# Refining a helical minibinder against a Lysobacter recombinase domain

The surface covered here belongs to a resolvase/invertase-type recombinase catalytic domain-containing protein from Lysobacter. Two target helices present a hydrophobic patch, bordered by basic side chains and polar loops. A 91-residue minibinder lays its second and third helices across it.

Target sequence: MSAIREPLRVAVYCHTFSEDRDEVGFQRKVIMRTLERCTDPFPIITLYTDDGFCPDTQVRPDFQRMLLDAANGYLDCIAFCGWDHLSGVEKSRQMLSRFLKKHEVLPLECRVLEAVLVRLAA

Starting binder: MSREELEELFEEAKRRLEELEEAREERDPEELETALDILFIRYVSAIEALMEDPEFYEEVDRFLDRIMELEDEVEEEIEREERRRRRRRRR

Computed backbone of the complex, before any changes:
């Protein structure tokens, strides 16, 4: 009998450039499927969504909230479909990676992980 | 967000970074590290949007380098303080 493990605390981040419920649903579905296959026990999920609606005061308000939660030590992982949904610019990806590493938060690129899992199942 | 709003956010970010750079010698390094996190979190989206514009790319690139440089200096000072505390601690 294995020791009981605490579930990981995972942020699930979905992003679209305009309001697109189908795309948000697709991203969430990919991420959740990947987490079901890759984690045991199933993680504690917090949902963050920036669906392209952006009031005139902030850009990607849920992304900001997610990064603040990461800095406060509330998250073990951030799961997302692909890096283009997290950061589209190479320099910014470098800085985000530094930030996440400093706060011990693992980025999980689920599109890539899903592709690996499909190959292993074949 | 409008282009004018993005530029205003970037000007604000530059002012805040300058304040942190000027305070470096006087403030607790751990407080500076937190302030740098908040600066990054608050402005990262505006920074990305502006980096896609060739007119702003180099200025924003240098700005990001300045943040990373200050982060490195602050982290080194935290490590030095930890070593000093260990050497001064009585048994």
């Amino acid at each position: 009998m294995s020791a009981i493990r605490e579930p990981l605390r995972v942020a699930v981040y979905c992003h679209t450039f305009s309001e697109d419920r189908d795309e948000v649903g697709f991203q969430r579905k990919v991420i959740m499927r990947t987490l079901e296959r890759c984690t045991d026990p199933f993680p504690i999920i917090t949902l963050y969504t920036d669906d392209g609606f952006c009031p005139d005061t902030q850009v990607r308000p849920d992304f900001q909230r997610m990064l603040l939660d990461a800095a406060n030590g509330y998250l073990d992982c951030i799961a997302f479909c692909g890096w283009d949904h997290l950061s589209g610019v190479e320099k910014s990806r470098q800085m985000l990676s530094r930030f996440l590493k400093k706060h011990e938060v693992l980025p999980l690129e689920c599109r890539v992980l899903e592709a690996v899992l499909v190959r292993l199942a074949a | 967000m409008s282009r004018e709003e993005l530029e205003e956010l970037f000007e604000e970010a530059k002012r805040r970074l300058e304040e942190l750079e000027e305070a470096r010698e006087e403030r607790d390094p751990e407080e500076l590290e937190t302030a740098l996190d908040i600066l990054f979190i608050r402005y990262v989206s505006a920074i990305e949007a502006l980096m896609e514009d060739p007119e702003f790319y180099e200025e924003v690139d240098r700005f990001l380098d300045r943040i990373m440089e200050l982060e490195d200096e602050v982290e080194e000072e935290i490590e030095r303080e930890e070593r000093r505390r260990r050497r001064r601690r009585r048994r």

All structures and outcomes below come from a structural model, so they are plausible predictions that no experiment has checked. Each round makes one or more replacements in the current lead, the best design so far, and compares the result with it.

## Round 1: I41D

With I41D, in binder helix 2, predicted affinity falls sharply. Ile41 nestles against target Gln64, Leu67, Leu68 and Phe99, whereas aspartate reaches only Phe99, and nearby hydrogen bonds to the target disappear. The likely cost is lost hydrophobic packing, plus a charge stranded among nonpolar groups. Ile41 stays.

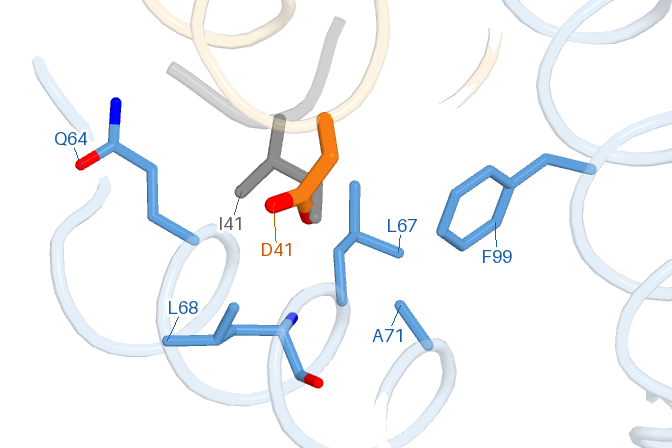
I41D beside target Gln64, Leu67, Leu68, Ala71 and Phe99, with the old side chain gray, the new one orange and target residues blue. Throughout, dashed lines are the polar contacts of just the one model drawn; the text counts only contacts that most of the models share.

## Round 2: L64M

The helix 3 replacement L64M raises predicted affinity. Both side chains lie against target Lys91 and Met95, but binder Met68 now adds contact with target Gln94 and a backbone hydrogen bond with Arg98. Helix 2 gives up some polar contacts. Flexible methionine may let helix 3 settle more comfortably, and this design becomes the current lead.

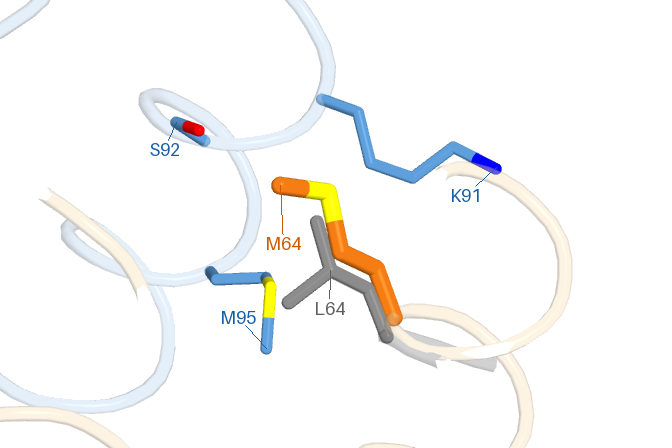
L64M with target Lys91, Ser92 and Met95.

## Round 3: F40E, I41V and R42G

Together, F40E, I41V and R42G in helix 2 make binding far less likely, by the model. Binder Phe40 spans target Met95, Leu96 and Phe99; glutamate keeps only Met95. Val41 retains isoleucine's partners, and Gly42 makes a backbone hydrogen bond with target Gln64. Trading an aromatic ring for a charge is a plausible culprit, though glycine may also weaken the helix. None is kept.

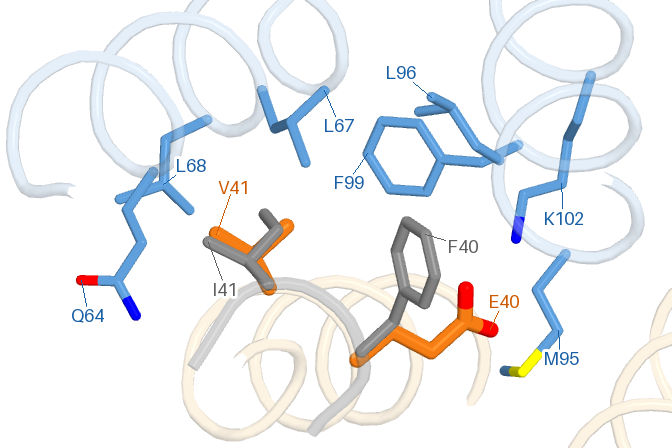
I41V and F40E with target Gln64, Leu67, Leu68, Met95, Leu96, Phe99 and Lys102.

## Round 4: E76R

Predicted affinity is essentially unchanged by E76R. Neither side chain at this helix 3 position has a lasting contact with the target, which probably explains why reversing the charge matters so little. The current lead keeps Glu76.

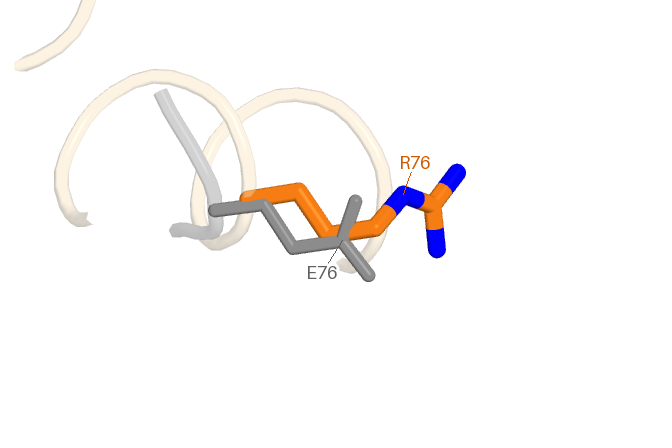
E76R, with no target residue near enough to be drawn.

## Round 5: R42M

R42M, in helix 2, leaves predicted affinity about level. Binder Arg42 only grazes target Gln64, while methionine rests against it more fully. That extra contact at the rim brings no evident benefit, and Arg42 remains.

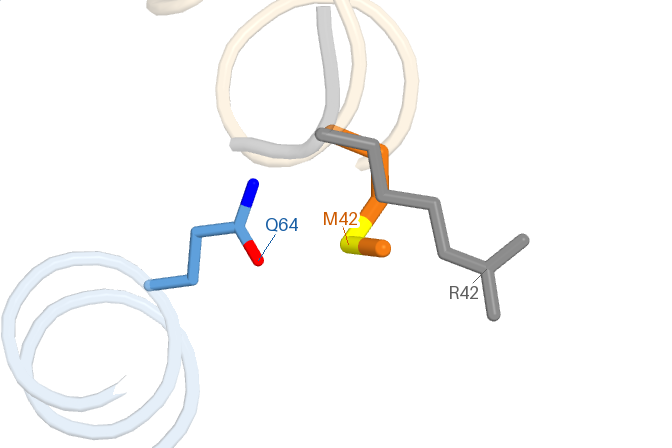
R42M next to target Gln64.

## Round 6: F40R, E71L and D72G

The combination of F40R, E71L and D72G is far less likely to bind, by the model. No reliable bound arrangement emerges, so only the old contacts can be read. Binder Phe40 covered the hydrophobic patch, while Glu71 and Asp72 in helix 3 formed salt bridges with target Arg98. Both kinds of complementarity are removed at once, so the blame cannot be divided. The set is discarded.

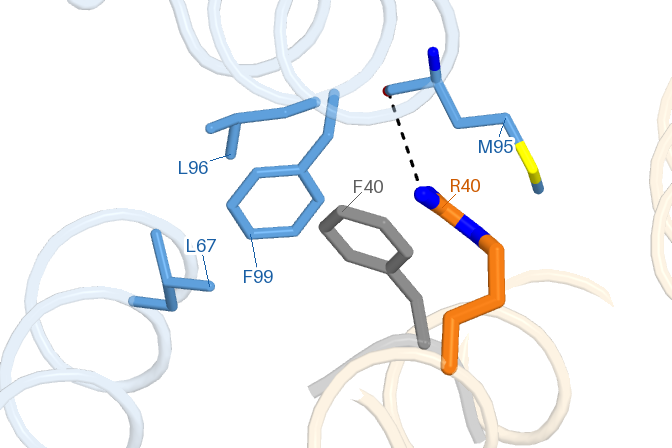
F40R with target Leu67, Met95, Leu96 and Phe99.

## Round 7: E33R, E48K and M68Q

Predicted affinity plunges with E33R, E48K and M68Q, and the model cannot place the binder with any certainty. In the current lead's helix 2, Glu33 touches target Lys102 and Glu48 hydrogen-bonds to target Ser87 and Ser92. Binder Met68 lies along target Lys91, Gln94, Met95 and Arg98. New positive charges may be repelled by this basic surface, and glutamine is a polar substitute for methionine. All are dropped.

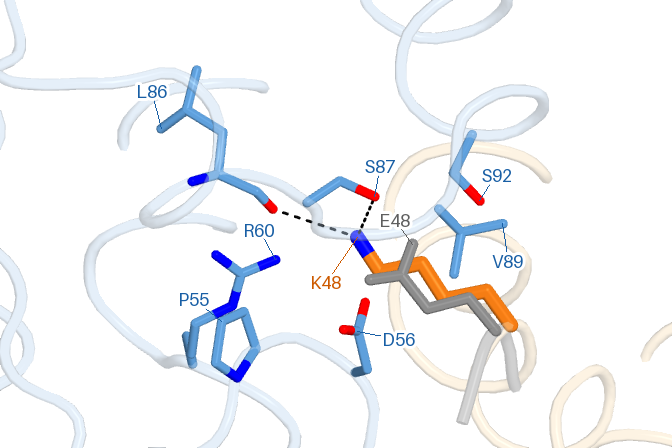
E48K among target residues including Arg60, Ser87, Val89 and Ser92.

## Round 8: D37N, F40Y and R42L

Making D37N, F40Y and R42L in helix 2 lowers predicted affinity greatly. Asn37 keeps aspartate's contacts with target Phe99 and His103 but loses the salt bridge to Lys102. Tyr40 hydrogen-bonds to the backbone of target Leu96 instead of packing against that residue, and Leu42 makes a backbone hydrogen bond with target Gln64. The missing charge or the added hydroxyl could be responsible. The current lead stands.

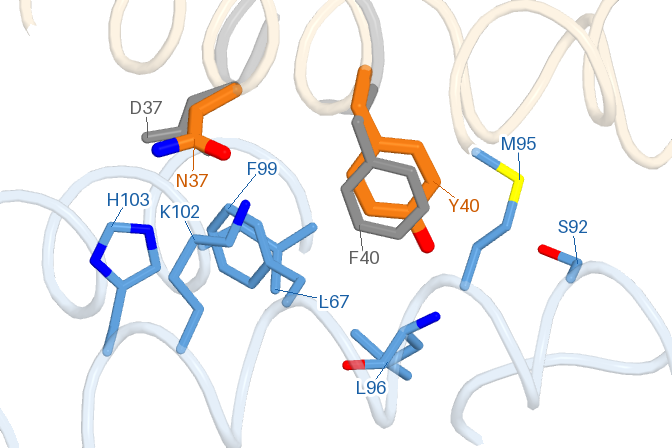
F40Y and D37N with target residues including Met95, Leu96, Phe99, Lys102 and His103.

## Round 9: D65H

By the model, D65H makes the binder less likely to bind. Asp65 in helix 3 forms a salt bridge with target Lys91, which the mostly neutral histidine merely brushes. Contacts gained by binder Glu48 and Met51 apparently do not make up for the lost charge pair, so Asp65 is retained.

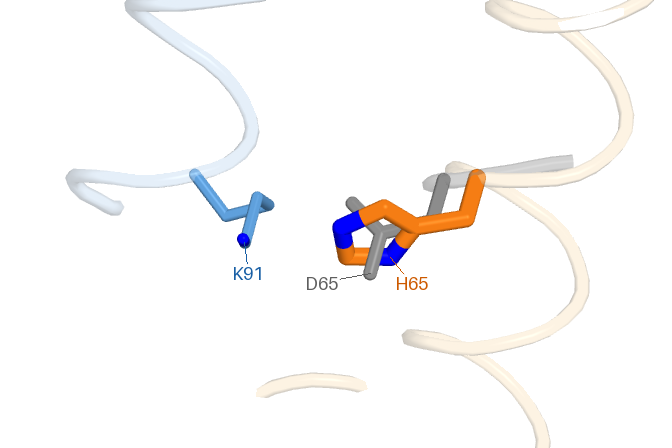
D65H facing target Lys91.

## Round 10: E33D, S45V and M64L

Predicted affinity falls when E33D, S45V and M64L are combined. Binder Asp33 gains a salt bridge with target Lys102. In helix 2, Ser45 touches target Phe63, whereas valine meets Gln58, Arg60 and Gln64, a rather polar setting for it. Leu64 keeps the same partners but undoes the earlier favorable replacement, which may account for some of the decline. Nothing carries forward.

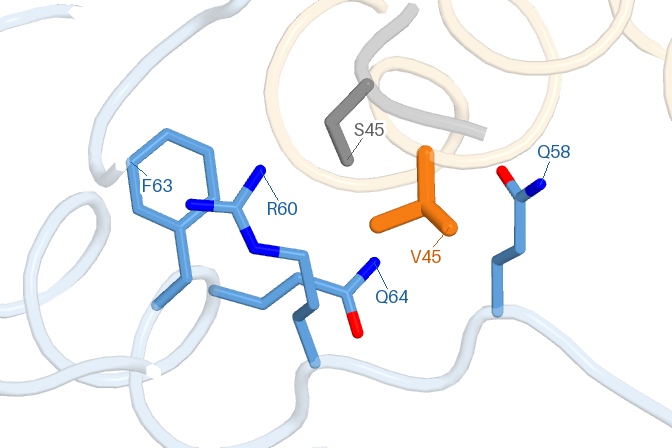
S45V with target Gln58, Arg60, Phe63 and Gln64.

## Round 11: F40Y, S45T and E71P

F40Y, S45T and E71P bring a steep drop in predicted affinity. Binder Tyr40 exchanges target Leu96 for Leu67, and Thr45 touches target Val59 instead of Phe63. Pro71 loses the salt bridge with target Arg98 and, lacking a backbone amide hydrogen, may distort helix 3. Tyrosine again appears in an unfavorable set, but never alone, so its own effect is unknown. The set is rejected.

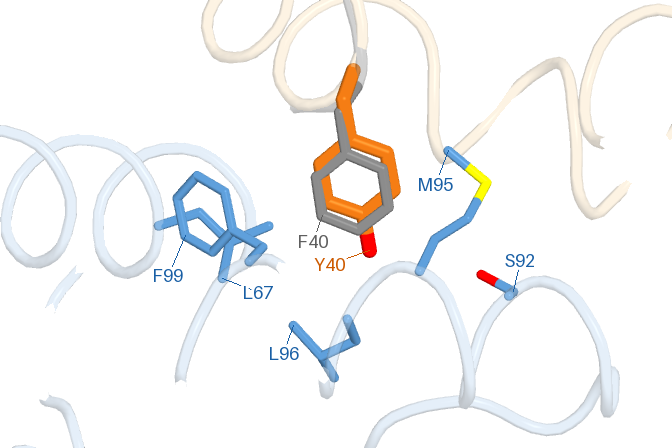
F40Y with target Leu67, Ser92, Met95, Leu96 and Phe99.

## Round 12: I41M

With I41M, binding becomes much less likely, by the model. Methionine keeps target Leu67, Leu68 and Phe99, loses Gln64 and reaches Ala71. So modest a shift hardly explains so large a fall. Taken with I41D, it suggests that this site needs isoleucine's compact, branched shape as well as its hydrophobicity. Ile41 stays.

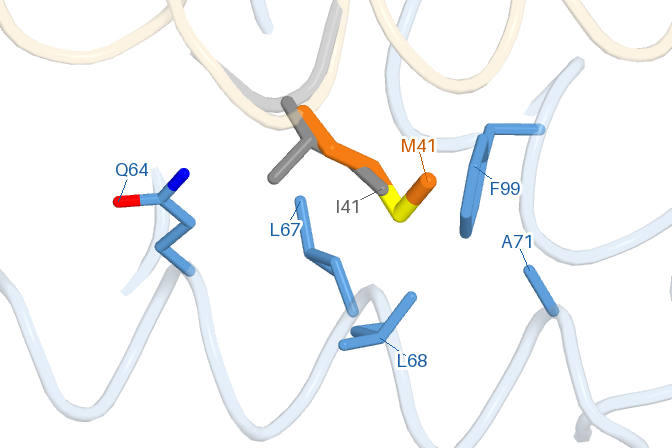
I41M with target Gln64, Leu67, Leu68, Ala71 and Phe99.

## Round 13: R42A

R42A makes no appreciable difference to predicted affinity. Alanine, like arginine, only skims target Gln64, while binder Ile41 gains a backbone hydrogen bond with that residue. Since methionine is also neutral in effect here, this side chain seems to contribute little. The current lead is unchanged.

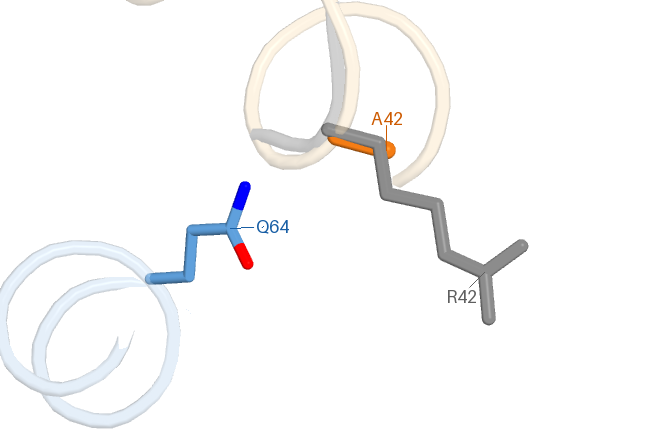
R42A beside target Gln64.

## Round 14: D37G

Predicted affinity falls a long way with D37G. Binder Asp37 leans on target Phe99, pairs with Lys102 and hydrogen-bonds to His103; glycine leaves only a faint touch on Phe99. This single replacement marks the position as important, probably through those contacts, although glycine's poor helix propensity may add to the loss. Asp37 is kept.

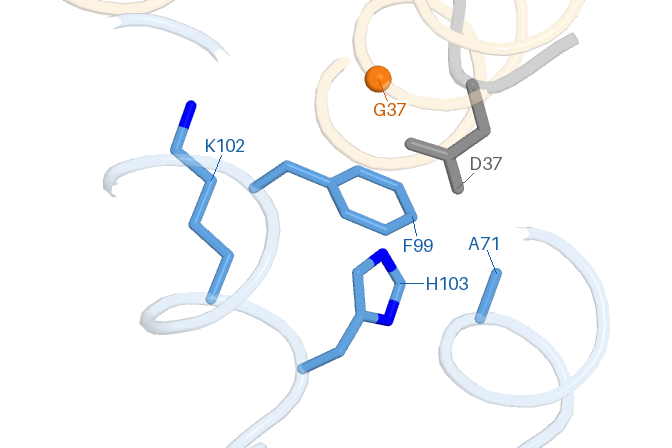
D37G with target Ala71, Phe99, Lys102 and His103.

## Round 15: S45M, M64L and M68L

A design carrying S45M, M64L and M68L is much less likely to bind, by the model. Binder Met45 moves to target Gln58, Val59 and Arg60, and Leu64 keeps methionine's partners. Leu68 holds target Met95 but loses Lys91, Gln94 and Arg98, while binder Ile41 loses target Leu68. Leucine's shorter reach at binder position 68 is one possible cause among the combined changes. None is adopted.

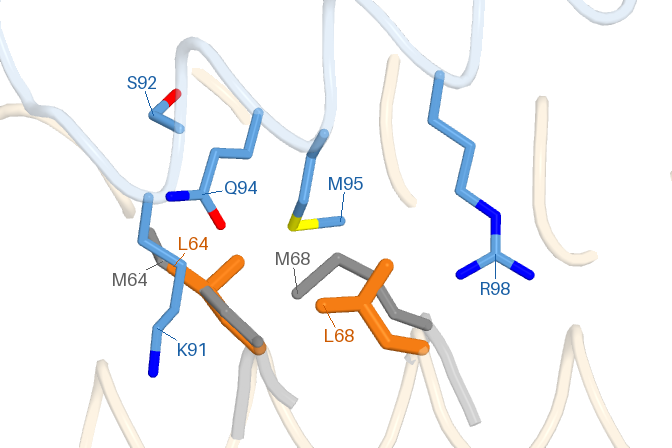
M68L and M64L with target Lys91, Ser92, Gln94, Met95 and Arg98.

## Round 16: M1P, E5D and A49L

Predicted affinity rises with M1P, E5D and A49L. At the binder's N-terminus, Pro1 keeps methionine's contact with target Val59. Asp5 in helix 1 now meets target Thr57, and Leu49 in helix 2 lightly touches Val59; neither predecessor had a steady partner. Binder Glu48 gains a salt bridge with target Arg60 and a hydrogen bond to the Val89 backbone, while Glu33 drifts from target Lys102. The trio may seat this end better against the target loops, though no member can be credited alone. All enter the current lead.

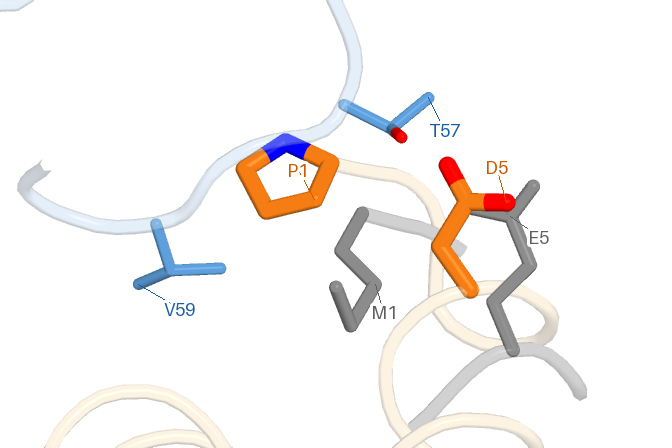
M1P and E5D with target Thr57 and Val59.

## Round 17: E33S

Predicted affinity holds roughly steady with E33S. Binder Glu33 now scarcely reaches target Lys102, whereas serine hydrogen-bonds to it. Such bonds at an exposed edge compete with water, which may explain why they add little. The current lead keeps Glu33.

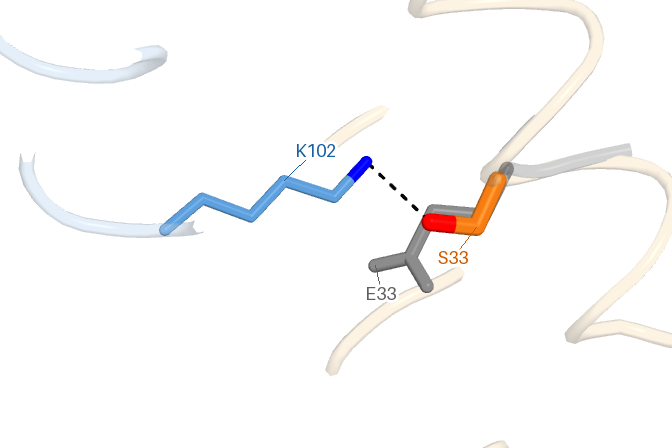
E33S beside target Lys102.

## The resulting design

The best design overall is that of round 16, carrying M1P, E5D, A49L and L64M. Its predicted affinity is far above that of the starting binder, and the model is confident about its interface.

Final binder: PSREDLEELFEEAKRRLEELEEAREERDPEELETALDILFIRYVSAIELLMEDPEFYEEVDRFMDRIMELEDEVEEEIEREERRRRRRRRR

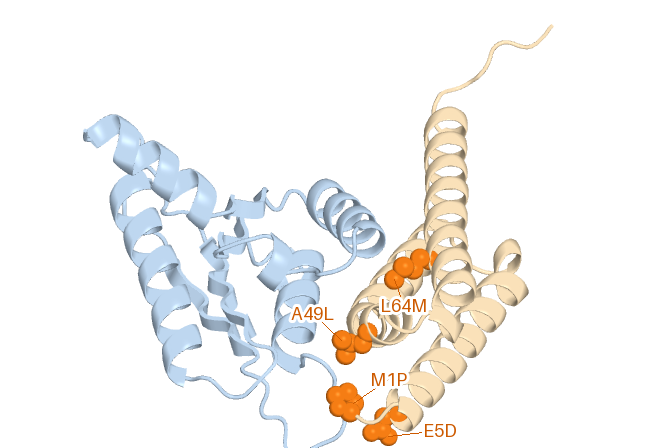
The whole final complex, with the target pale blue, the binder pale orange and side chains that differ from the start as orange spheres.

## What this target wants

The predictions favor a closely fitted hydrophobic center. Binder Ile41 sits against target Leu67, Leu68 and Phe99, and neither aspartate nor methionine can stand in for it. Binder Phe40 covers target Met95, Leu96 and Phe99, while Met64, Ile67 and Met68 surround target Met95. Methionine is preferred to leucine at binder position 64; the case for Phe40 and Met68 rests on combined replacements.

Around that center, the predictions favor acidic side chains facing the target's basic ones. Single replacements support binder Asp37 opposite target Lys102 and His103, and binder Asp65 opposite target Lys91. Binder Asp61 also pairs with target Lys91, Glu71 and Asp72 with target Arg98, and Glu48 with target Arg60, though these are not tested individually. Near the target's Thr57 and Val59, binder Pro1, Asp5 and Leu49 are favored as a group, with Ser45 left small.

Binder positions 33, 42 and 76 tolerate the single replacements tried, without gain. The changes to avoid, by the model, are charges in the hydrophobic center, loss of the acidic partners and, more tentatively, glycine or proline within the contacting helices.